The target was dTDP-4-dehydrorhamnose 3,5-epimerase, a bacterial enzyme of rhamnose biosynthesis. Its binding site combined exposed β-strand residues with neighbouring loops.

Target sequence: MIFKEQNIKGVYIITPEPFSDERGSFMRNFCQKEFDDQGIDKEVKQANLSYNKSAYTLRGFHYQLEPFQESKTMTCVDGEIYDVVVDLRKESKTYKKWISTTLNPQNRLSIHIPKGCANAFLTMKNNTLVHYYSSQIYSPNHERGVNYKDPEFNFEWPIQPQIISEKDNNHPFI

Starting 64-residue minibinder: MFDIEQYLEQGSKYALDPIAEQYPDSQIDELLARAERVYNGDFSDDGKEAARQFIELLKEKRAQ

Folding the sequences together gives this model.
Amino acid sequence: MIFKEQNIKGVYIITPEPFSDERGSFMRNFCQKEFDDQGIDKEVKQANLSYNKSAYTLRGFHYQLEPFQESKTMTCVDGEIYDVVVDLRKESKTYKKWISTTLNPQNRLSIHIPKGCANAFLTMKNNTLVHYYSSQIYSPNHERGVNYKDPEFNFEWPIQPQIISEKDNNHPFI
Amino acid sequence: MFDIEQYLEQGSKYALDPIAEQYPDSQIDELLARAERVYNGDFSDDGKEAARQFIELLKEKRAQ
Repeated sequence: MIFKEQNIKGVYIITPEPFSDERGSFMRNFCQKEFDDQGIDKEVKQANLSYNKSAYTLRGFHYQLEPFQESKTMTCVDGEIYDVVVDLRKESKTYKKWISTTLNPQNRLSIHIPKGCANAFLTMKNNTLVHYYSSQIYSPNHERGVNYKDPEFNFEWPIQPQIISEKDNNHPFI
Repeated sequence: MFDIEQYLEQGSKYALDPIAEQYPDSQIDELLARAERVYNGDFSDDGKEAARQFIELLKEKRAQ
């Protein structure tokens, strides 16, 4: 795997290295050794699937508080997402900065989100399937969010989100 | 304006029509210039195809 650190420390775009033959292709999208050698959190406590029936569905921003902070590695298995990561680490030089990355099966990109960052995605196609690894167990009492409309961040979206849960639409502003 | 060049470079094509429609006519020439940089750049075939489709949509919108 090829790891490219982004302008937010600990955020990586991950490009797989596929092997192809007449049957199709094989690629590794997670490896504890490669993550460890890169200094990336190699822990996986959960692997989750998110199926999204409709395009322009927003999920996020989500993160968990100490002691249940999580890192995530996210991949779009089918369809397409526009993924946004925001830095919430108050002592970071990129505090409140964000980056975006488009993930789909054609570009095969994954994004690694370190502890202390929040993550959201907007689906760009119907029937989008997202897969991610988490370093932590889901803890409802420690789950927090960032509102996608919070003016402190000036998030930019390719299309305005059209389908949003009540919970995600009502995250408090910072 | 979100980073349309990065979006196209990554081979994104599923929302190009509604993206083209959301911008006012005054921004079409700027969007064309950005899409043409991707189309003419040293990018993947998927990125060039996404840019080609977006250019076509923008030209159709400008002609209306």

Every structure and binding outcome here was computed, and none was measured.

In the starting model, binder F2 rested against target E156, W157 and P158. The binder's first helix ran past target S100 to T102, the following loop lay beside target E80 and K125, and the second helix met target P158 and I159. Each variant introduced substitutions into the best binder so far, called the parent sequence.

## Variant 1: E9Q/A20V

The binder bearing E9Q/A20V was predicted to hold the target about as well as the parent sequence. Neither position, in helices 1 and 2 respectively, made a steady target contact before or after, which probably explained the indifference. The parent sequence was retained.

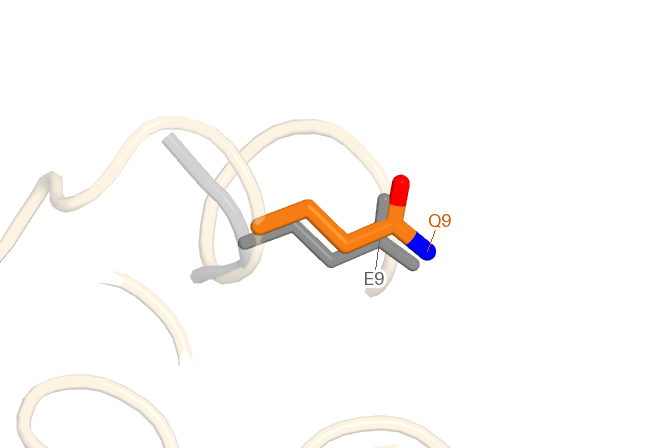
E9Q, with the old side chain gray and the new one orange; target residues, blue in other close-ups, are too distant to appear. Here and below, any dashes link polar atoms that lie close in one sampled model; only those that persist from model to model count as bonds in the text.

## Variant 2: M1R/Y7F/G11A

The predicted outcome for M1R/Y7F/G11A, relative to the parent sequence, was a large loss. Binder Y7 had hydrogen-bonded to target E80 and leaned on target T102, whereas binder M1 and G11 only grazed the surface. The variant could not be placed reliably and was discarded, with no substitution individually implicated.

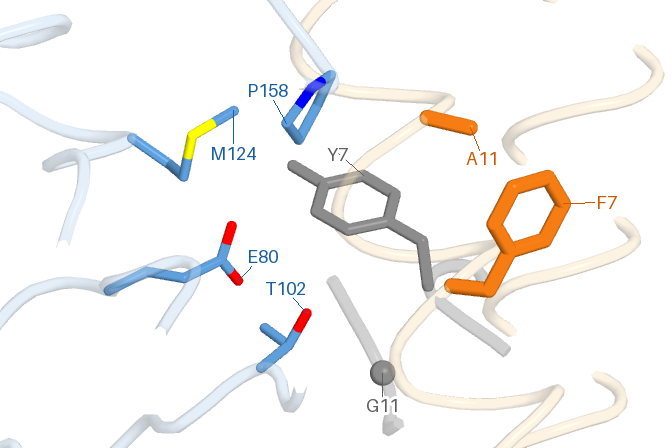
Y7F and G11A overlaid on the parent pose, near target E80, T102, M124 and P158.

## Variant 3: F2W/Q6E

Against the target, F2W/Q6E made for a far worse predicted binder, with no dependable pose, and was dropped. Tryptophan may have been too bulky for the place of binder F2 against target E156 to P158. Glutamate also lacked the amide donor with which binder Q6 could bond to the backbone of target S100.

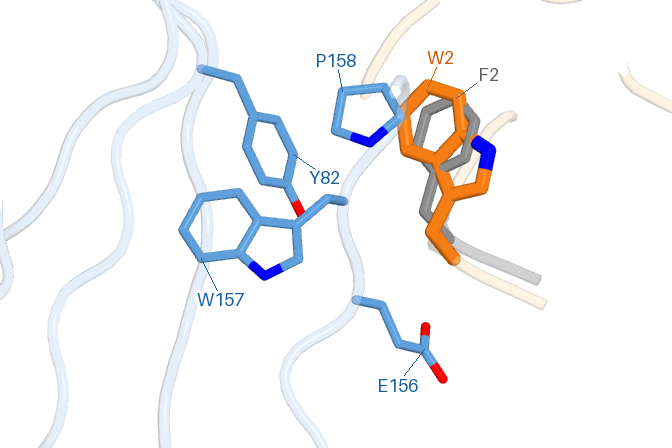
F2W beside target Y82, E156, W157 and P158.

## Variant 4: F2Y/Q22E

With F2Y/Q22E, modelled binding appeared greatly diminished. No convincing complex emerged, and the parent sequence stood. Tyrosine added a hydroxyl to the ring lying against target W157 and P158, while glutamate replaced the helix 2 amide that had bonded to the target P158 backbone. Either change could have been costly.

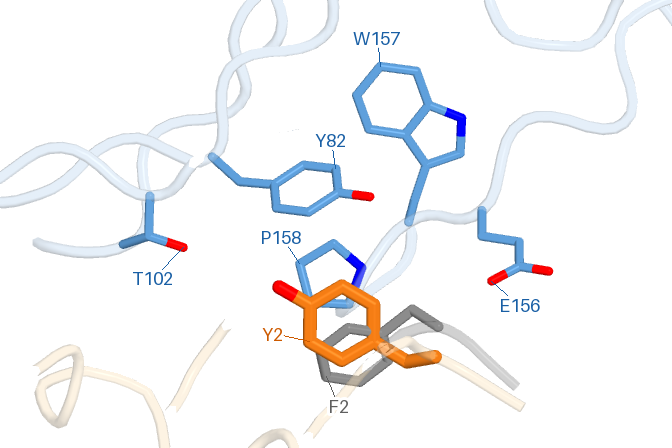
F2Y among target Y82, T102, E156, W157 and P158.

## Variant 5: A15S/P18V

Compared with the parent sequence, A15S/P18V was computed to bind better. Binder A15, in the loop after helix 1, had only brushed target Y56 and M124. Serine sat against Y56 and hydrogen-bonded both to it and to the M124 backbone, suggesting that a small hydroxyl suited this spot. Binder V18 preserved proline's contact with target I159, and binder F2 gained target Y82. Both substitutions were carried forward, their separate contributions unresolved.

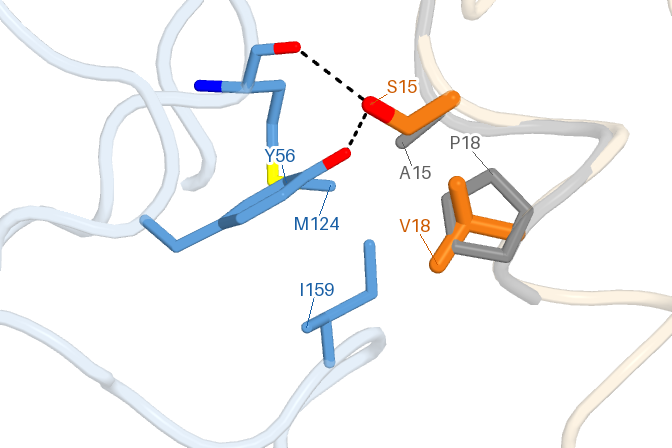
A15S and P18V with target Y56, M124 and I159.

## Variant 6: V18P/E21K

Under V18P/E21K, interaction with the target was predicted to be disfavoured, and the pair was not kept. Proline only skimmed target I159, where valine had packed, and the binder's N-terminus lost hydrogen bonds to target E156. Binder position 21 made no steady contact either way, so losing valine seemed the likelier cause.

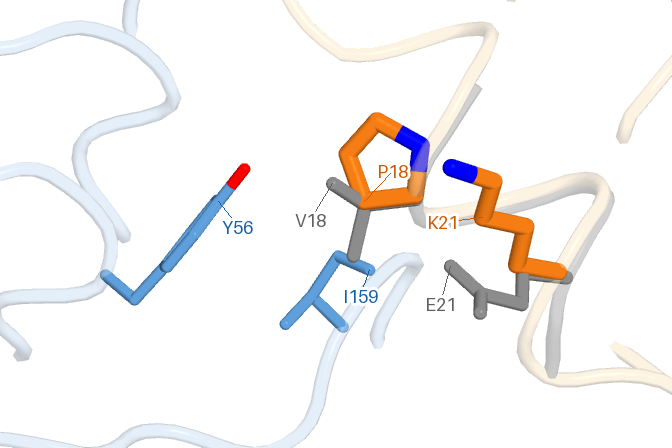
V18P and E21K with target Y56 and I159.

## Variant 7: F2L/Q6N/G11S/Y14R

The binder bearing F2L/Q6N/G11S/Y14R was expected to hold the target far less well than the parent sequence. It gave up aromatic rings facing target W157 and K125, shortened the side chain reaching target S100, and replaced a glycine whose backbone bonded to target N104. With no trustworthy pose to help distinguish these effects, the variant was set aside.

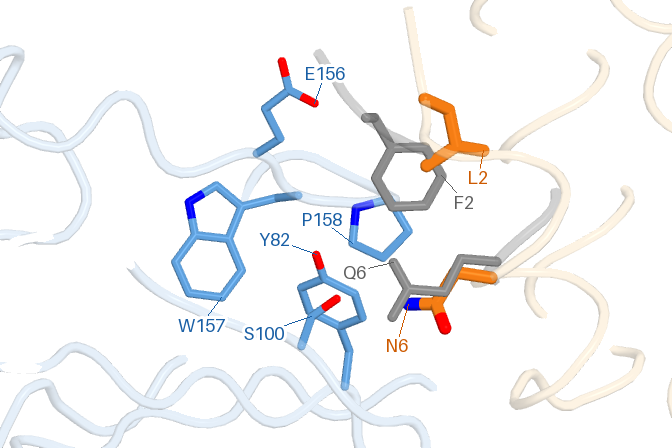
F2L and Q6N overlaid on the parent pose, near target Y82, S100 and E156 to P158.

## Variant 8: Q10K/Y14L

The computed outcome for Q10K/Y14L was a heavy loss, leaving the pose uncertain and the parent sequence in place. Binder Q10 had touched target T101 and bonded to the target T102 backbone, while binder Y14 lay across target E80 and K125. Lysine may have suited the strand poorly, or leucine may have failed to replace the broad ring.

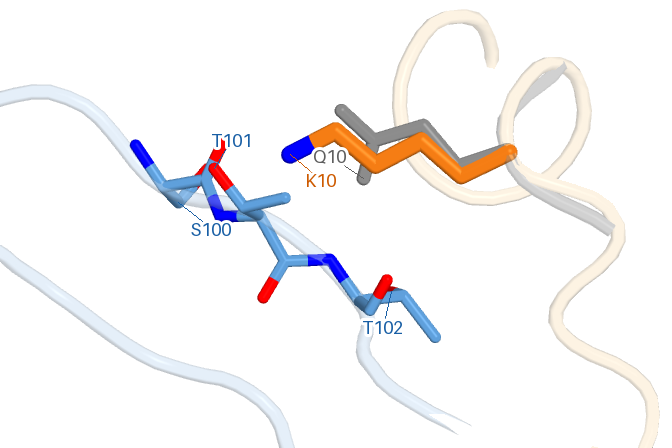
Q10K overlaid on the parent pose, beside target S100, T101 and T102.

## Variant 9: K13R/S15I/Q22N/D46N

K13R/S15I/Q22N/D46N made for a much poorer binder in the prediction, and was rejected without a reliable pose. Isoleucine could not reproduce serine's side-chain hydrogen bonds to target Y56 and M124, and asparagine had less reach toward target P158. Binder K13 and, marginally, D46 had touched target Q106, so any of the four could have contributed.

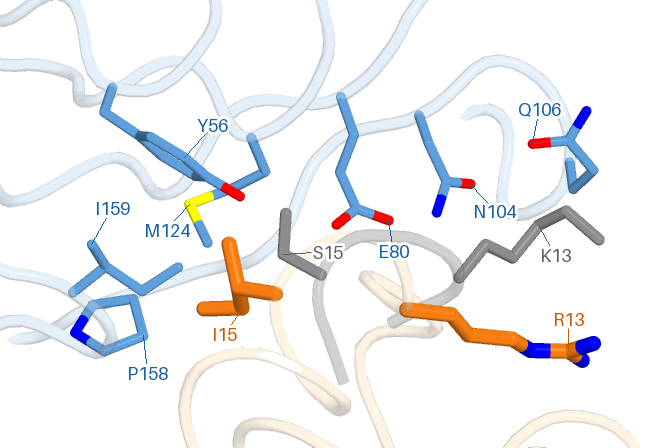
S15I and K13R overlaid on the parent pose, with target residues including Y56, E80, Q106 and M124.

## Variant 10: Y14W/S15A

In the presence of Y14W/S15A, predicted binding appeared diminished, and neither substitution was retained. Tryptophan kept tyrosine's packing against target E80 and K125. Alanine still touched target Y56 but lost the hydrogen bonds to it and to target M124, a plausible cause, although the binder's N-terminal contacts also thinned.

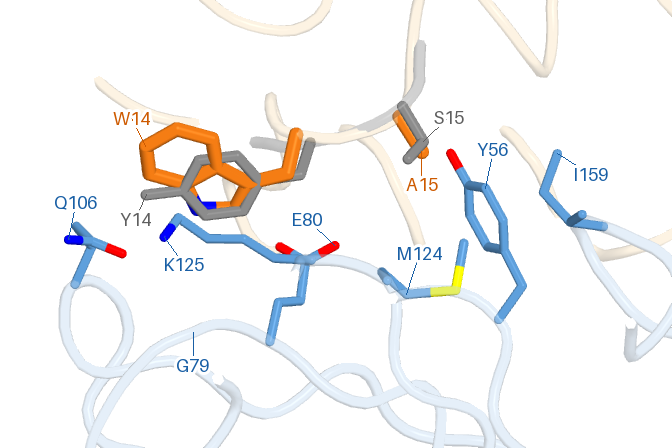
Y14W and S15A with target residues including Y56, E80, M124 and K125.

## Variant 11: K13Q/V18W

Set against the parent sequence, K13Q/V18W was computed to be far worse and was abandoned. Binder K13 had rested on target Q106, and binder V18 on target I159. A large indole in place of valine might have displaced helix 2, but no credible pose was available to confirm this or to excuse the loss of lysine.

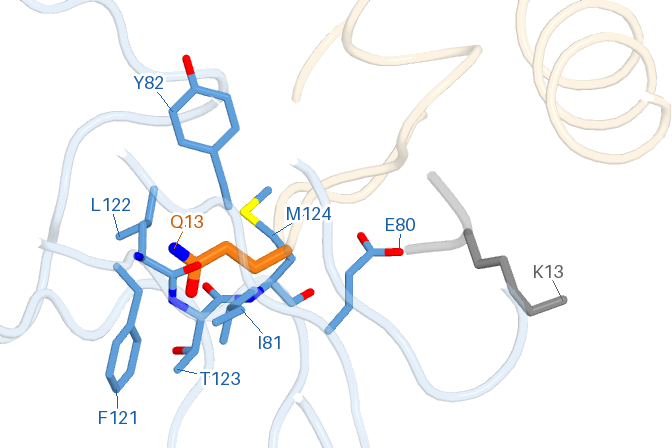
K13Q overlaid on the parent pose, near target E80 to Y82 and F121 to M124.

## Variant 12: Y7I/Q22M

Under Y7I/Q22M, the modelled interaction was strongly disfavoured, and the parent sequence remained. Isoleucine removed the ring lying against target Y82 and P158, and methionine could not replace glutamine's hydrogen bond to the target P158 backbone. The binder found no well-defined position, perhaps because both changes affected the same patch.

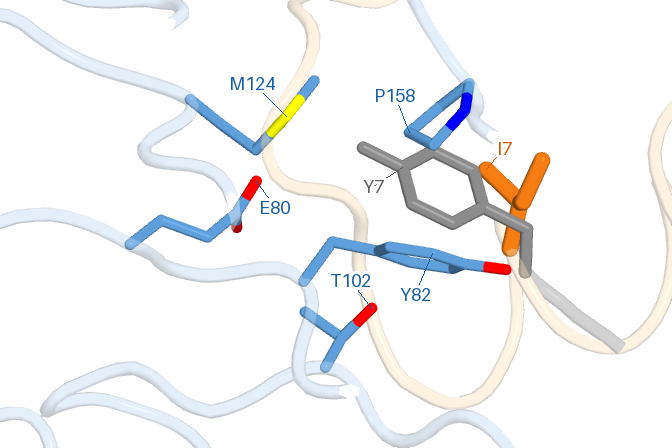
Y7I overlaid on the parent pose, among target E80, Y82, T102, M124 and P158.

## Variant 13: I19M/A20V

The binder bearing I19M/A20V was predicted to hold the target better than the parent sequence, which it replaced. Methionine in helix 2 met target P158 and I159, as isoleucine had, while binder Y7 shifted toward target E80 and M124. A20V again made no steady contact and had been part of a neutral variant, so methionine's flexible chain was the likelier contributor, though its unchanged partners offered little explanation.

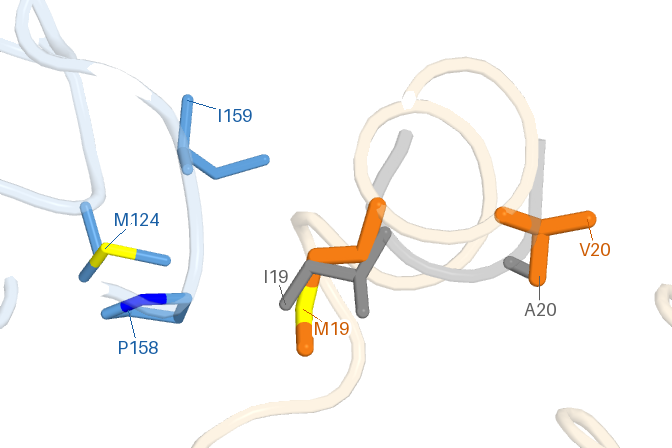
I19M and A20V with target M124, P158 and I159.

## Variant 14: Q6K/Y7F/S12A/E21K

The predicted outcome for Q6K/Y7F/S12A/E21K was a gain, and all four were carried forward. Binder positions 7 and 12 surrendered hydrogen bonds to target E80, and the phenylalanine ring settled against target Y82, T102 and P158. Binder K6 kept the bond to the target S100 backbone, while binder K21 made no steady contact. Nonpolar packing may have outweighed the lost bonds. Y7F, part of a large loss in variant 2, was evidently acceptable in this setting.

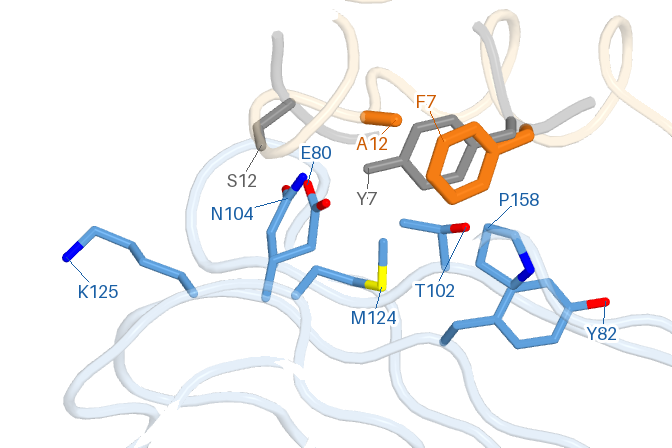
Y7F and S12A with target residues including E80, Y82, T102, N104 and P158.

## Variant 15: K6R/F7Y/S15A/V18P

K6R/F7Y/S15A/V18P made for essentially unchanged predicted binding, so the parent sequence stayed. Arginine kept the bond to target S100 and added one to the target's own Q6. Tyrosine still met target Y82 and P158, and proline target I159, but alanine lost serine's hydrogen bonds. Since S15A and V18P had each accompanied earlier losses, the new arginine contact may have compensated.

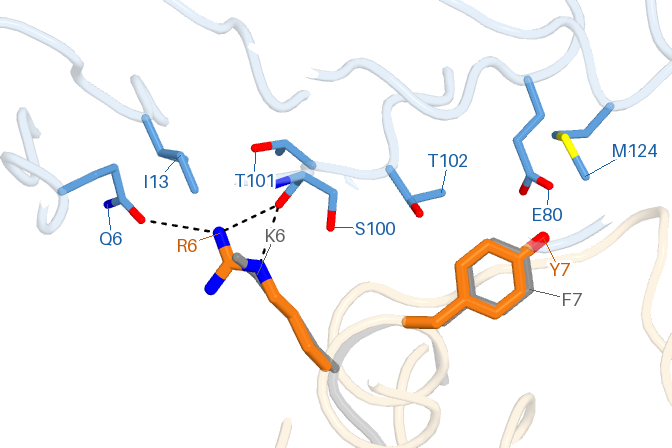
F7Y and K6R with target residues including Q6, E80, S100 and T102.

## Variant 16: D3N/Q10D/G47A

With D3N/Q10D/G47A, computed binding appeared enhanced, and this became the parent sequence. The shorter aspartate at binder position 10 packed against target T102 instead of T101, preserving hydrogen bonds to target T102 and N107. The backbone of binder Y14 gained a bond to target E80. Binder N3 only grazed target E156, though removing a negative charge there may have eased repulsion, and binder A47 had no steady contact. No single substitution could be credited.

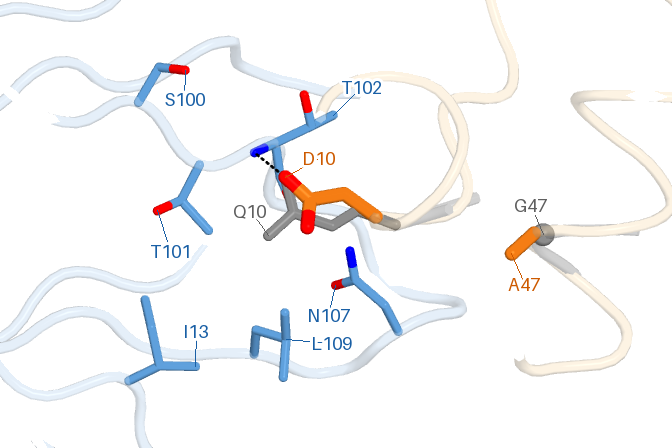
Q10D and G47A with target residues including S100, T101, T102 and N107.

## Variant 17: F2I/F7E

Relative to the parent sequence, F2I/F7E was predicted to be far worse and was discarded. Both binder phenylalanines had pressed against target Y82 and P158. Removing the rings and bringing a carboxylate near target E80 probably spoiled this patch, although the variant's pose was too uncertain to interpret.

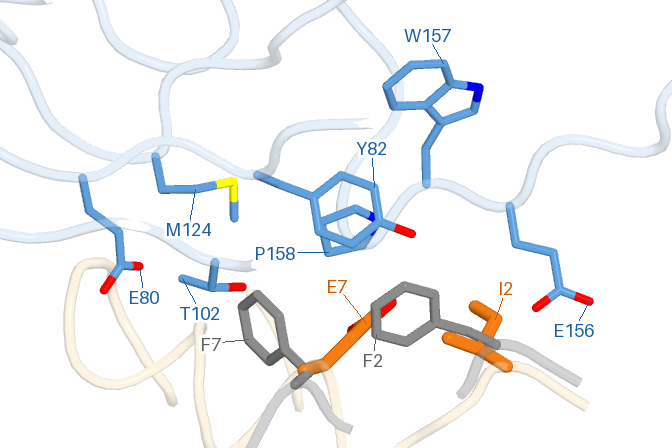
F7E and F2I overlaid on the parent pose, with target residues including E80, Y82, W157 and P158.

## Variant 18: N3T/F7L

Under N3T/F7L, interaction was expected to be strongly disfavoured, and the pair was dropped. Leucine reached target Y82 but lost target T102 and P158, while threonine gave up only a glancing contact with target E156. Binder F2 also lost target W157, and binder S15 its bond to target Y56. Hydrophobicity alone therefore seemed insufficient at position 7.

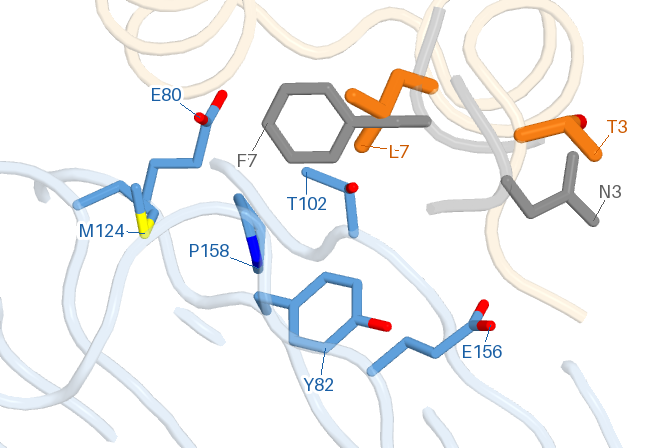
F7L and N3T with target residues including Y82, T102, E156 and P158.

## Variant 19: F7Y/Y14A/S15A

The binder bearing F7Y/Y14A/S15A was predicted to hold the target far less well than the parent sequence and was not adopted. Tyrosine bonded to target E80 and left target Y82 and P158. Binder A14 still touched target E80, M124 and K125, but with a much smaller side chain, and binder A15 lacked serine's hydrogen bonds. F7Y and S15A had been tolerated in variant 15, casting suspicion on Y14A, although the backgrounds differed.

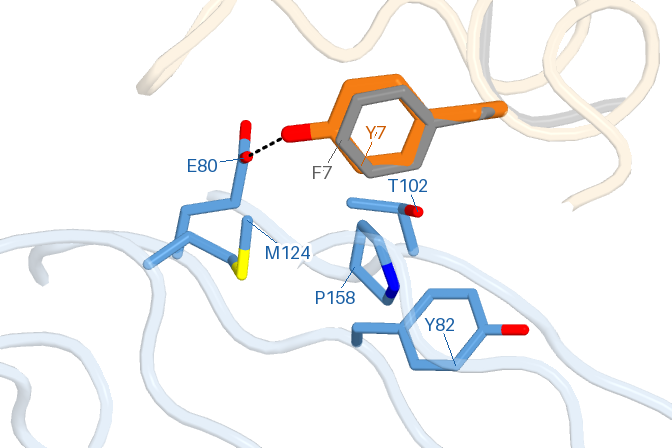
F7Y among target E80, Y82, T102, M124 and P158.

## The final design

The best design was variant 16, which accumulated the substitutions of variants 5, 13, 14 and 16. It was predicted to bind far better than the starting design, with a confidently modelled interface.

Final sequence: MFNIEKFLEDGAKYSLDVMVKQYPDSQIDELLARAERVYNGDFSDDAKEAARQFIELLKEKRAQ

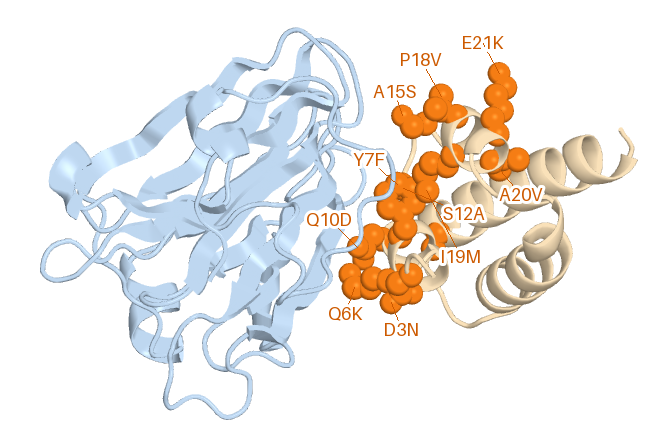
The final complex, with the target pale blue, the binder pale orange and side chains that differ from the start as orange spheres.

The predictions favoured aromatic rings at binder positions 2, 7 and 14. Binder F2 and F7 shared target Y82 and P158, and binder Y14 covered target E80, M124 and K125. Tyrosine also served at position 7 in some backgrounds. Beside these rings, the moderately sized nonpolar binder residues V18 and M19 suited the target's P158 and I159 loop.

The favoured polar groups were a long hydrogen-bond donor at binder position 6 for the target S100 backbone, aspartate or glutamine at position 10 for target T102, and serine at position 15 for target Y56 and M124, although one combination tolerated the serine's loss.

The changes to avoid were inferred from variants with several substitutions each. Large predicted losses accompanied every replacement of binder F2, every nonaromatic residue at positions 7 or 14, and every replacement of binder Q22, even though Q22 was not among the final contacts. They also accompanied glutamate or asparagine at position 6, lysine at 10, changes to G11 or K13, isoleucine at 15 and tryptophan at 18. Overall, the predictions favoured preserving the binder's aromatic contacts and making modest adjustments around them.